Designing a nanobody against a Thiolapillus chemotaxis transducer domain

The target is a type IV pili methyl-accepting chemotaxis transducer N-terminal domain-containing protein from Thiolapillus sp., and the sequence used may be just one domain of it.

Target sequence: MAKSANNKTGDIVNLAGRQRMLSQRMAALYMLKAWKLDDPKFREKLTGAMDEFSAAQKTLEASPLSSDEIQALLARVKKSFAWFEMMGRSSSNRVIPNLINKSANSIQADMDKATALYAHANK

Starting nanobody: EVQLVESGGGLVQPGGSLRLSCAASGGTISTFITGWFRQAPGKEREFVAAIIWSFGITAYADSVKGRFTISADNSKNTAYLQMNSLKPEDTAVYYCAKLDFGSDSDWGQGTLVTVSS

Predicted starting complex, target first:
């Protein structure tokens, strides 16, 4: 019982925690664009991080462990990520560092709250 | 308010090696991005190398790939740039940089590297 409950809750807590790390990765890869590092390898990594973030967001939204309070946080993250994703998937557009940092910070803060709520709900 | 102090620059012959150091205070070297940039006389500052802590990876400009290695020692709060097979075109002032979320980059004062016969 404890192992099974811990695995399901632990998987969701892990997934939510990865969204925090992925938001930092996406922001970092954008900063390399701002520093004029034009490397297709890093563009692929940015796209991959965004795809992973998007897939995890959908999983979290669909999870029965996502309370109404968590769903509200996920909805805010979805809005912030949509703007971030539009800027990131646009090739060669001017990078706006302040807006990128603001979006990533907002996503990180909301995912930290959601992670804590997931962990607390296992009480 | 991270303060960065570079050291290790100097005069070296082509093919030689140098190791640059970047000691941080007032903040932690190993958060978000730590990097090296350089500026040759009359040119724009250009990216050299970075550690991207959120990925756990390094990135290098094509012009230095295979010759330069960025690293860090967290216990000393210091980043390094090992420069091998130096060429005259590597002559520049080298700057250490630190970037955190939502902040402007913090920069060191720079250390001069001259590669000349």

The site is mostly helical, taking in target residues from Gln24 to Trp35, along with Phe42, Lys45 and a stretch from Asn101 to Gln108. A loop contributes Leu37 and Asp39. Residues are numbered sequentially along each chain, without an antibody numbering scheme.

Every structure here, and every gain, loss or tie, is a computational estimate rather than a measurement. Each mutant is built on the best design so far, called the reference, and compared with it. Edits are always in the binder.

1. Does the mutant with serine in place of Gly102 gain or lose affinity? It is predicted to lose affinity. Gly102, in CDR3, only grazes the target's Asn101 and Asn105, and the mutant has no reliable pose. The loop may need glycine's small size or backbone freedom here.

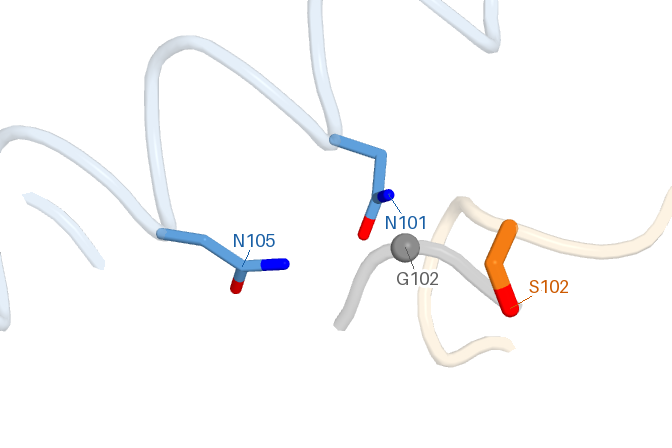
Serine in place of Gly102 near target Asn101 and Asn105, with the old side chain gray, the new one orange and target residues blue. The close-ups each come from a single predicted structure, whose polar contacts are dashed; the description keeps to bonds found in a majority of the models.

2. Does tyrosine in place of Phe32 bring about stronger binding? No, predicted binding weakens. This CDR1 ring rests on the target's Gln24, Ala27 and Ala28, while the tyrosine version cannot be placed with confidence. Alanine side chains offer an added hydroxyl no hydrogen-bond partner, which may explain the loss.

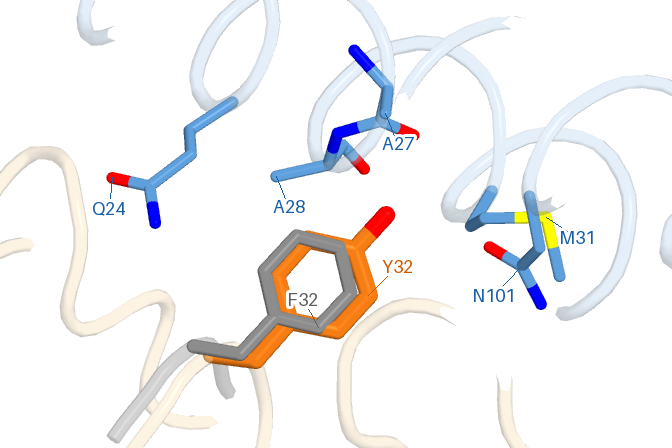
Tyrosine in place of Phe32, with target Gln24, Ala27, Ala28 and Met31.

3. With leucine in place of both Ser54 and Phe101, does the nanobody hold on as well as before? No, it is expected to hold on less well. Ser54, in CDR2, skims the target's Gln24, Arg25 and Ala28. Phe101, in CDR3, lies against target Gln24, Ala27, Ala104, Asn105 and Gln108. No dependable pose emerges, and this mutant alone cannot say which edit is responsible.

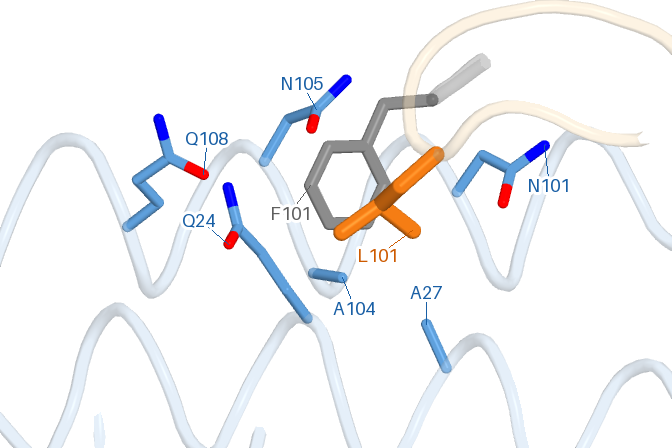
Leucine in place of Phe101, with target Gln24, Ala27, Ala104, Asn105 and Gln108.

4. Would passing over asparagine in place of Ile57, with alanine in place of Gly102, mean missing a better binder? No, computed binding declines, and the pose is uncertain. Ile57, in CDR2, leans on the target's Lys45, and Gly102 sits beside target Asn101 and Asn105. Losing a nonpolar contact or stiffening CDR3 could each be the cause.

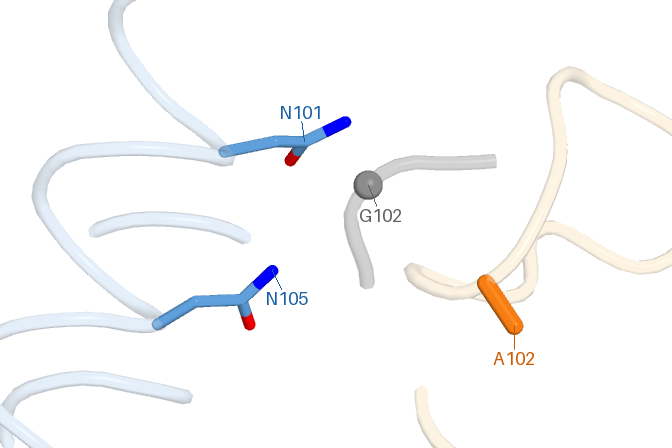
Alanine in place of Gly102, laid onto the earlier design's pose, with target Asn101 and Asn105.

5. Does valine in place of Phe32 hurt binding? Yes, modelled binding suffers, and no convincing pose remains. Valine is nonpolar but short, and probably cannot cover target Gln24, Ala27 and Ala28 as the ring does. Taken with the tyrosine result, this suggests that both shape and chemistry matter here.

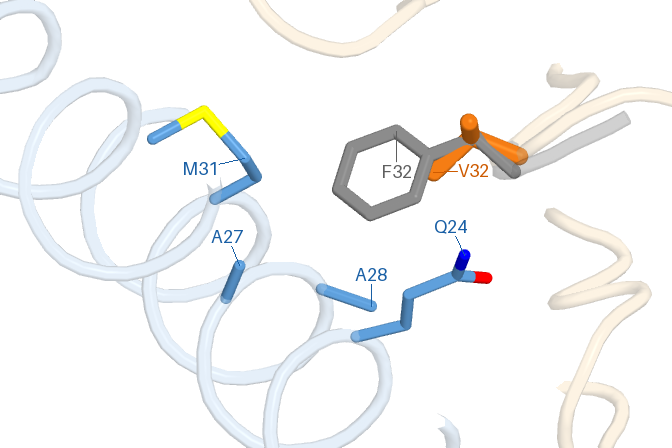
Valine in place of Phe32, laid onto the earlier design's pose, with target Gln24, Ala27, Ala28 and Met31.

6. Is affinity gained or lost with leucine in place of Phe55 and phenylalanine in place of Gly102? The prediction is a loss. Phe55, in CDR2, spreads over the target's Arg25, Leu29 and Lys45, and the mutant finds no settled position. Leucine offers less surface, while a ring at 102 may crowd target Asn101 and Asn105, but the two effects cannot be separated.

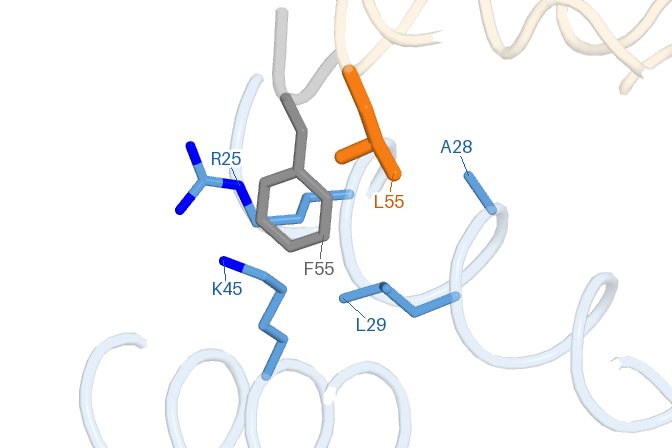
Leucine in place of Phe55, with target Arg25, Ala28, Leu29 and Lys45.

7. Does methionine in place of Ile52 strengthen binding? No, it is predicted to weaken it. Ile52, in CDR2, nestles against the target's Leu32, whereas the methionine mutant has no trustworthy pose. Both side chains are nonpolar, so methionine's extra length and flexibility may be the trouble.

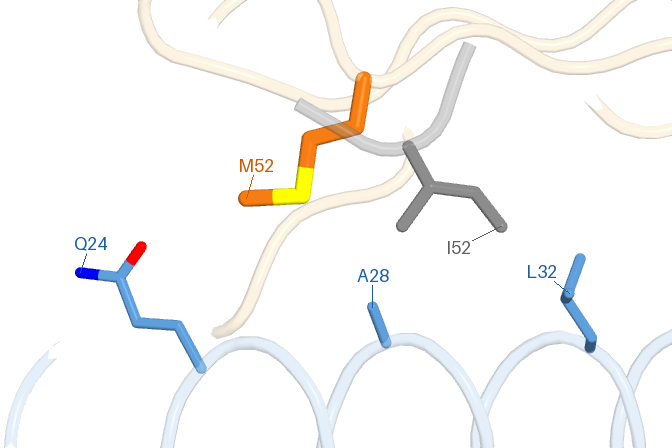
Methionine in place of Ile52, laid onto the earlier design's pose, with target Gln24, Ala28 and Leu32.

8. Is the target held as well with tyrosine in place of Phe101? No, the computed hold is weaker, and the pose is unresolved. Phenylalanine already reaches from target Gln24 and Ala27 across to Ala104, Asn105 and Gln108. There may be no room for a hydroxyl, despite the polar neighbors.

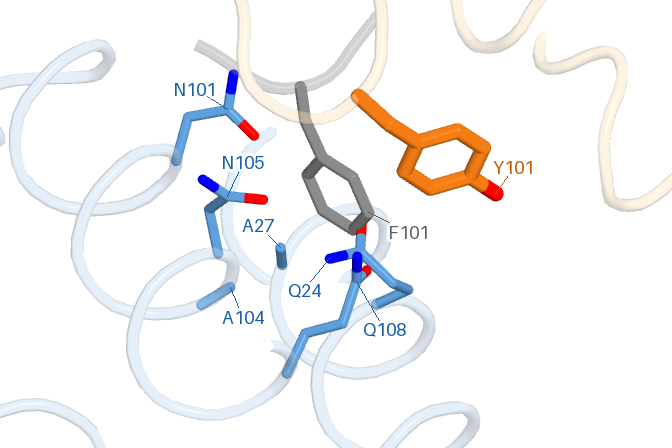
Tyrosine in place of Phe101, with target Gln24, Ala27, Ala104, Asn105 and Gln108.

9. Would skipping aspartate in place of Ile33, with arginine in place of Ser105, mean overlooking a better binder? No, binding is expected to decline, with no reliable pose. Ile33, in CDR1, meets the target's Ala28, Met31 and Trp35, while the binder's Ser105 has no lasting contact. Burying a charge against that nonpolar patch is the likelier problem, though neither edit is tested alone.

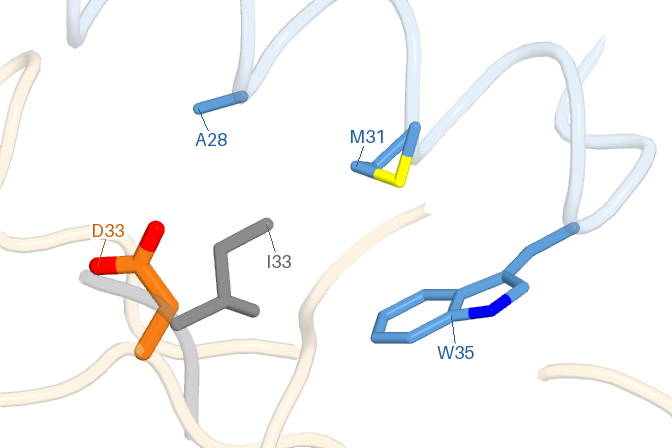
Aspartate in place of Ile33, laid onto the earlier design's pose, with target Ala28, Met31 and Trp35.

10. Do isoleucine in place of Ser54 and leucine in place of Asp100 harm binding? Yes, predicted binding suffers. Ser54 brushes target Gln24, Arg25 and Ala28, and Asp100, in CDR3, brushes target Asn101. Both edits put greasy side chains near polar groups, and the mutant cannot be positioned confidently. Either could be at fault.

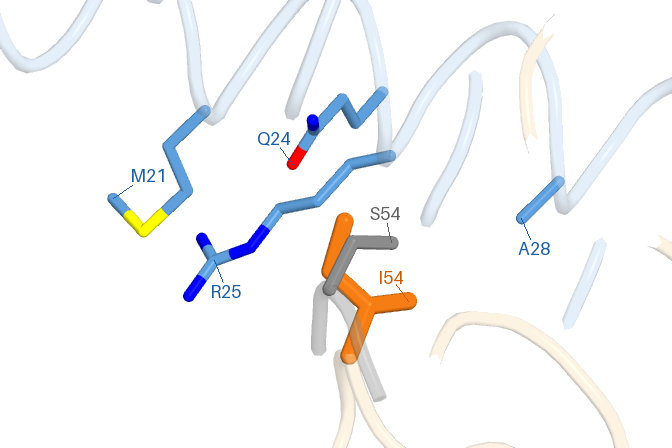
Isoleucine in place of Ser54, with target Met21, Gln24, Arg25 and Ala28.

11. Which way does affinity move with tryptophan in place of Phe32 and histidine in place of Phe101? It falls in the prediction, and no clear pose emerges. Both original rings touch the target's Gln24 and Ala27. One becomes bulkier and the other more polar, so either edit might disturb that shared patch.

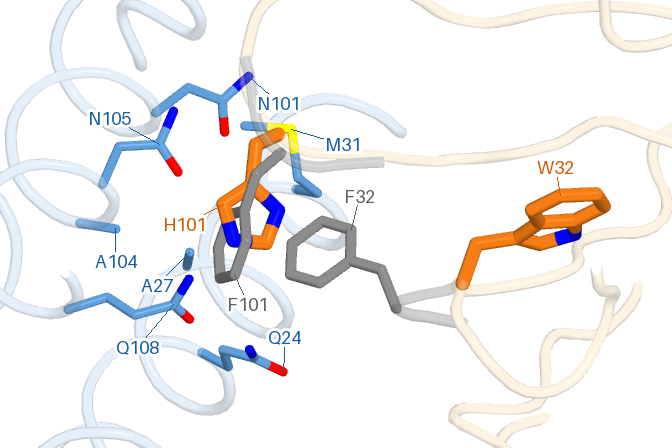
Tryptophan in place of Phe32 and histidine in place of Phe101, laid onto the earlier design's pose, with target Gln24, Ala27, Met31, Ala104 and Asn105.

12. Does leucine in place of Phe101, on its own, bring about stronger binding? Yes, predicted binding is far stronger, and this mutant becomes the reference. Leucine keeps the contacts with target Gln24, Ala104 and Asn105, gives up Ala27 and Gln108, and picks up Asn101. A compact nonpolar side chain seems to fit this gap better than a ring. The result also points to Leu54, alone or in this pairing, as the trouble in mutant 3.

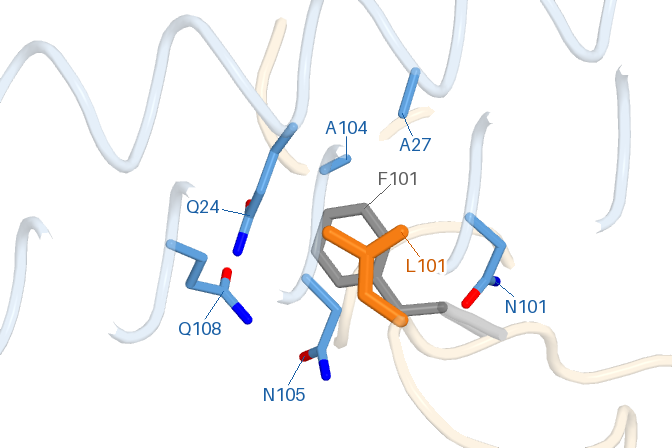
Leucine in place of Phe101, with target Gln24, Ala27, Asn101, Ala104, Asn105 and Gln108.

13. With leucine in place of Ile52 and phenylalanine in place of Leu99, does the nanobody still hold on as well? Yes, it is predicted to hold on better, and both edits join Leu101 in the new reference. Ile52 touches target Ala28 and Leu32 in the previous reference, while Leu52 keeps only Leu32. Position 99, in CDR3, meets target Trp35 before and after. An aromatic ring may suit that tryptophan, but this comparison credits only the pair.

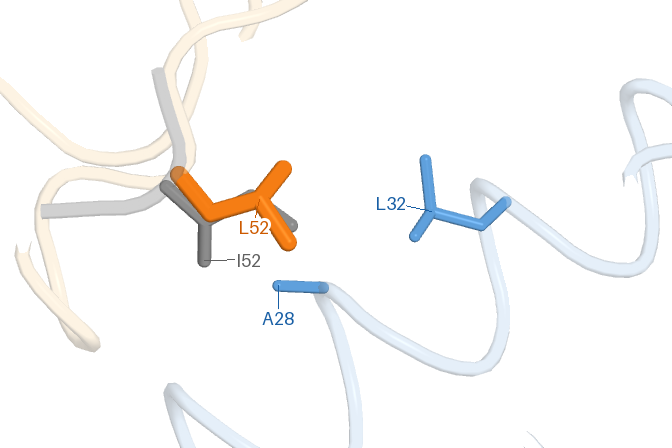
Leucine in place of Ile52, with target Ala28 and Leu32.

14. Would leaving out tyrosine in place of Ala59 mean missing a better binder? No, modelled binding declines. Ala59, in CDR2, tucks against the target's Leu32 and Phe42. Tyrosine keeps Phe42, trades Leu32 for Leu37 and Asp39, and hydrogen-bonds to Asp39. Elsewhere the binder's Phe32 gains target Met31, but its framework Lys65 loses a salt bridge to Asp39. The new contacts apparently fail to repay the lost ones.

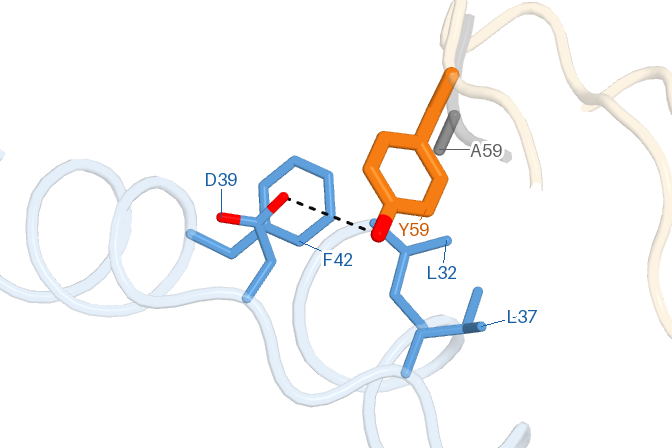
Tyrosine in place of Ala59, with target Leu32, Leu37, Asp39 and Phe42.

15. Does glutamine in place of Asp100 hurt binding? No, it is essentially neutral in the prediction, and the reference stays. Both residues hydrogen-bond to target Asn101 through the backbone, which may be why the side-chain change matters little. The binder's Phe32 also reaches target Met31, with no evident benefit.

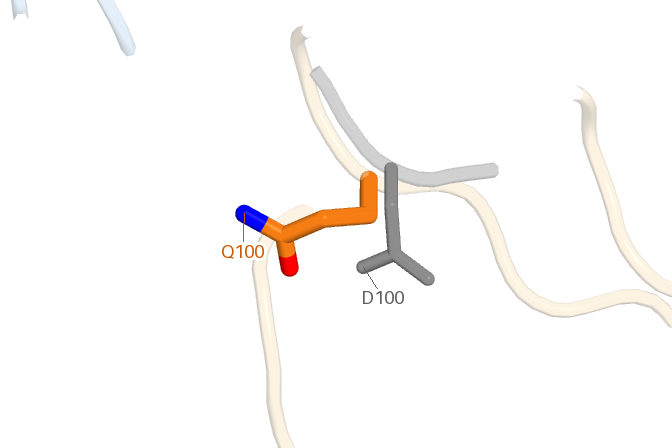
Glutamine in place of Asp100, with no target residue close enough to be drawn.

16. Does putting leucine back in place of Phe99 gain or lose affinity? The predicted loss is large. Phe99 rests on target Trp35, and without it there is no dependable pose. So the ring matters greatly when Leu52 is present. Leucine at 99 does give a pose alongside Ile52 in mutant 12, which suggests that the two positions depend on each other.

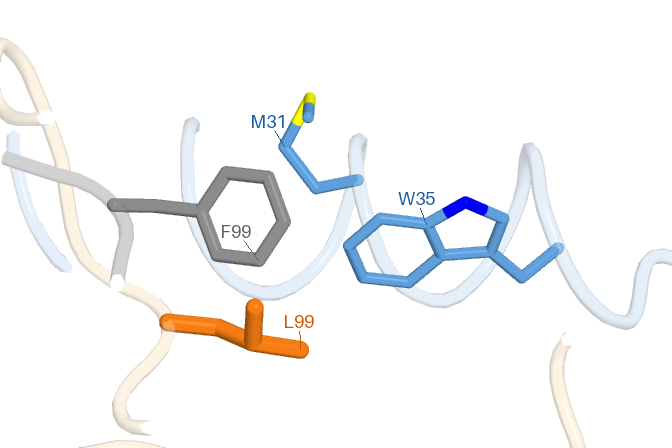
Leucine in place of Phe99, with target Met31 and Trp35.

17. Do glutamine in place of Asp100 and glutamate in place of Asp104 strengthen binding? No, computed binding about matches the reference, and neither edit is kept. The backbone bond to target Asn101 persists, and the binder's Phe32 again gains target Met31. Position 104, in CDR3, has no stable contact with either side chain.

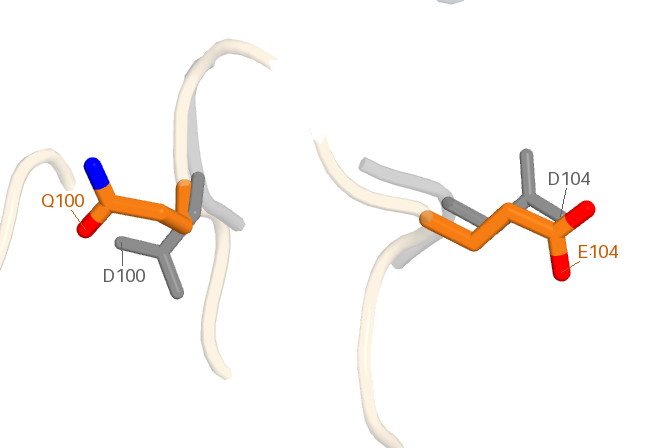
Glutamine in place of Asp100 and glutamate in place of Asp104, with no target residue close enough to be drawn.

18. Does the nanobody keep its hold with leucine in place of Phe32 and tryptophan in place of Ile33? No, it is expected to hold on far less well, and no credible pose remains. Phe32 covers target Gln24, Ala27 and Ala28, and Ile33 continues over Ala28, Met31 and Trp35. Shrinking one and enlarging the other may spoil a close fit along this helix, though the share of each is unknown.

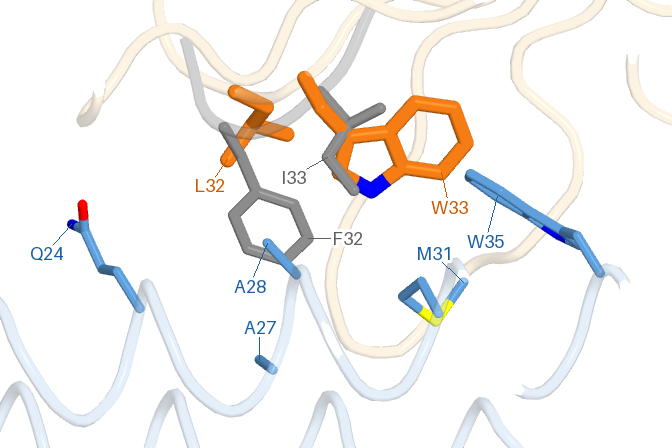
Leucine in place of Phe32 and tryptophan in place of Ile33, laid onto the earlier design's pose, with target Gln24, Ala27, Ala28, Met31 and Trp35.

19. Would setting aside serine in place of Thr31 mean missing a better binder? No, it is predicted to bind about the same, so the reference stands. Neither residue at this CDR1 position keeps in touch with the target, and removing a methyl group there seems to matter little.

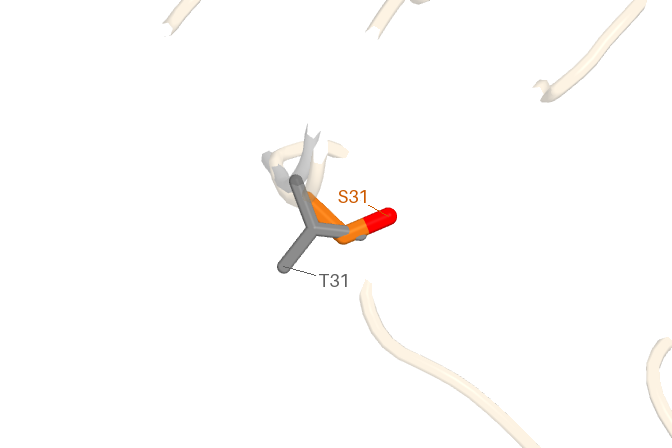
Serine in place of Thr31, with no target residue close enough to be drawn.

The best design overall is mutant 13, carrying Leu52, Phe99 and Leu101. Its predicted binding is far better than that of the starting nanobody, although confidence in the modelled interface is only moderate.

Final sequence: EVQLVESGGGLVQPGGSLRLSCAASGGTISTFITGWFRQAPGKEREFVAAILWSFGITAYADSVKGRFTISADNSKNTAYLQMNSLKPEDTAVYYCAKFDLGSDSDWGQGTLVTVSS

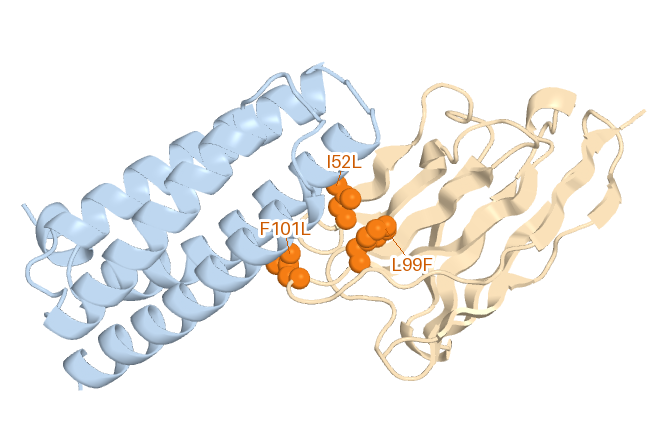
The whole final complex, with the target pale blue, the binder pale orange and the side chains that differ from the start as orange spheres.

What does this target want from a binder? The predictions favor well-fitted nonpolar side chains along the helix from Gln24 to Trp35. The binder's Phe32 covers target Gln24, Ala27 and Ala28, while Ile33, Phe99 and the framework's Phe37 and Phe47 gather around target Trp35. Leu52, favored in combination with Phe99, meets target Leu32, and Phe55 covers target Arg25 and Leu29. The clearest single improvement is a compact leucine at 101, between target Gln24 and the neighboring helix.

Around that core, the predictions favor keeping the binder's small residues. Ala59 fits against target Leu32 and Phe42 and is compatible with the salt bridge from Lys65 to target Asp39. Ser54 makes a backbone hydrogen bond with target Arg25, as Asp100 and Gly102 do with target Asn101. Binder positions 31, 100 and 104 tolerate modest polar swaps without computed gain.

The edits to avoid, by these estimates, are tyrosine at 32, 59 or 101, valine at 32, methionine at 52, serine at 102, and leucine at 99 alongside Leu52. Bulk at 54 or 102, and charge or bulk at 33, also look unfavorable, though that evidence comes only from paired edits.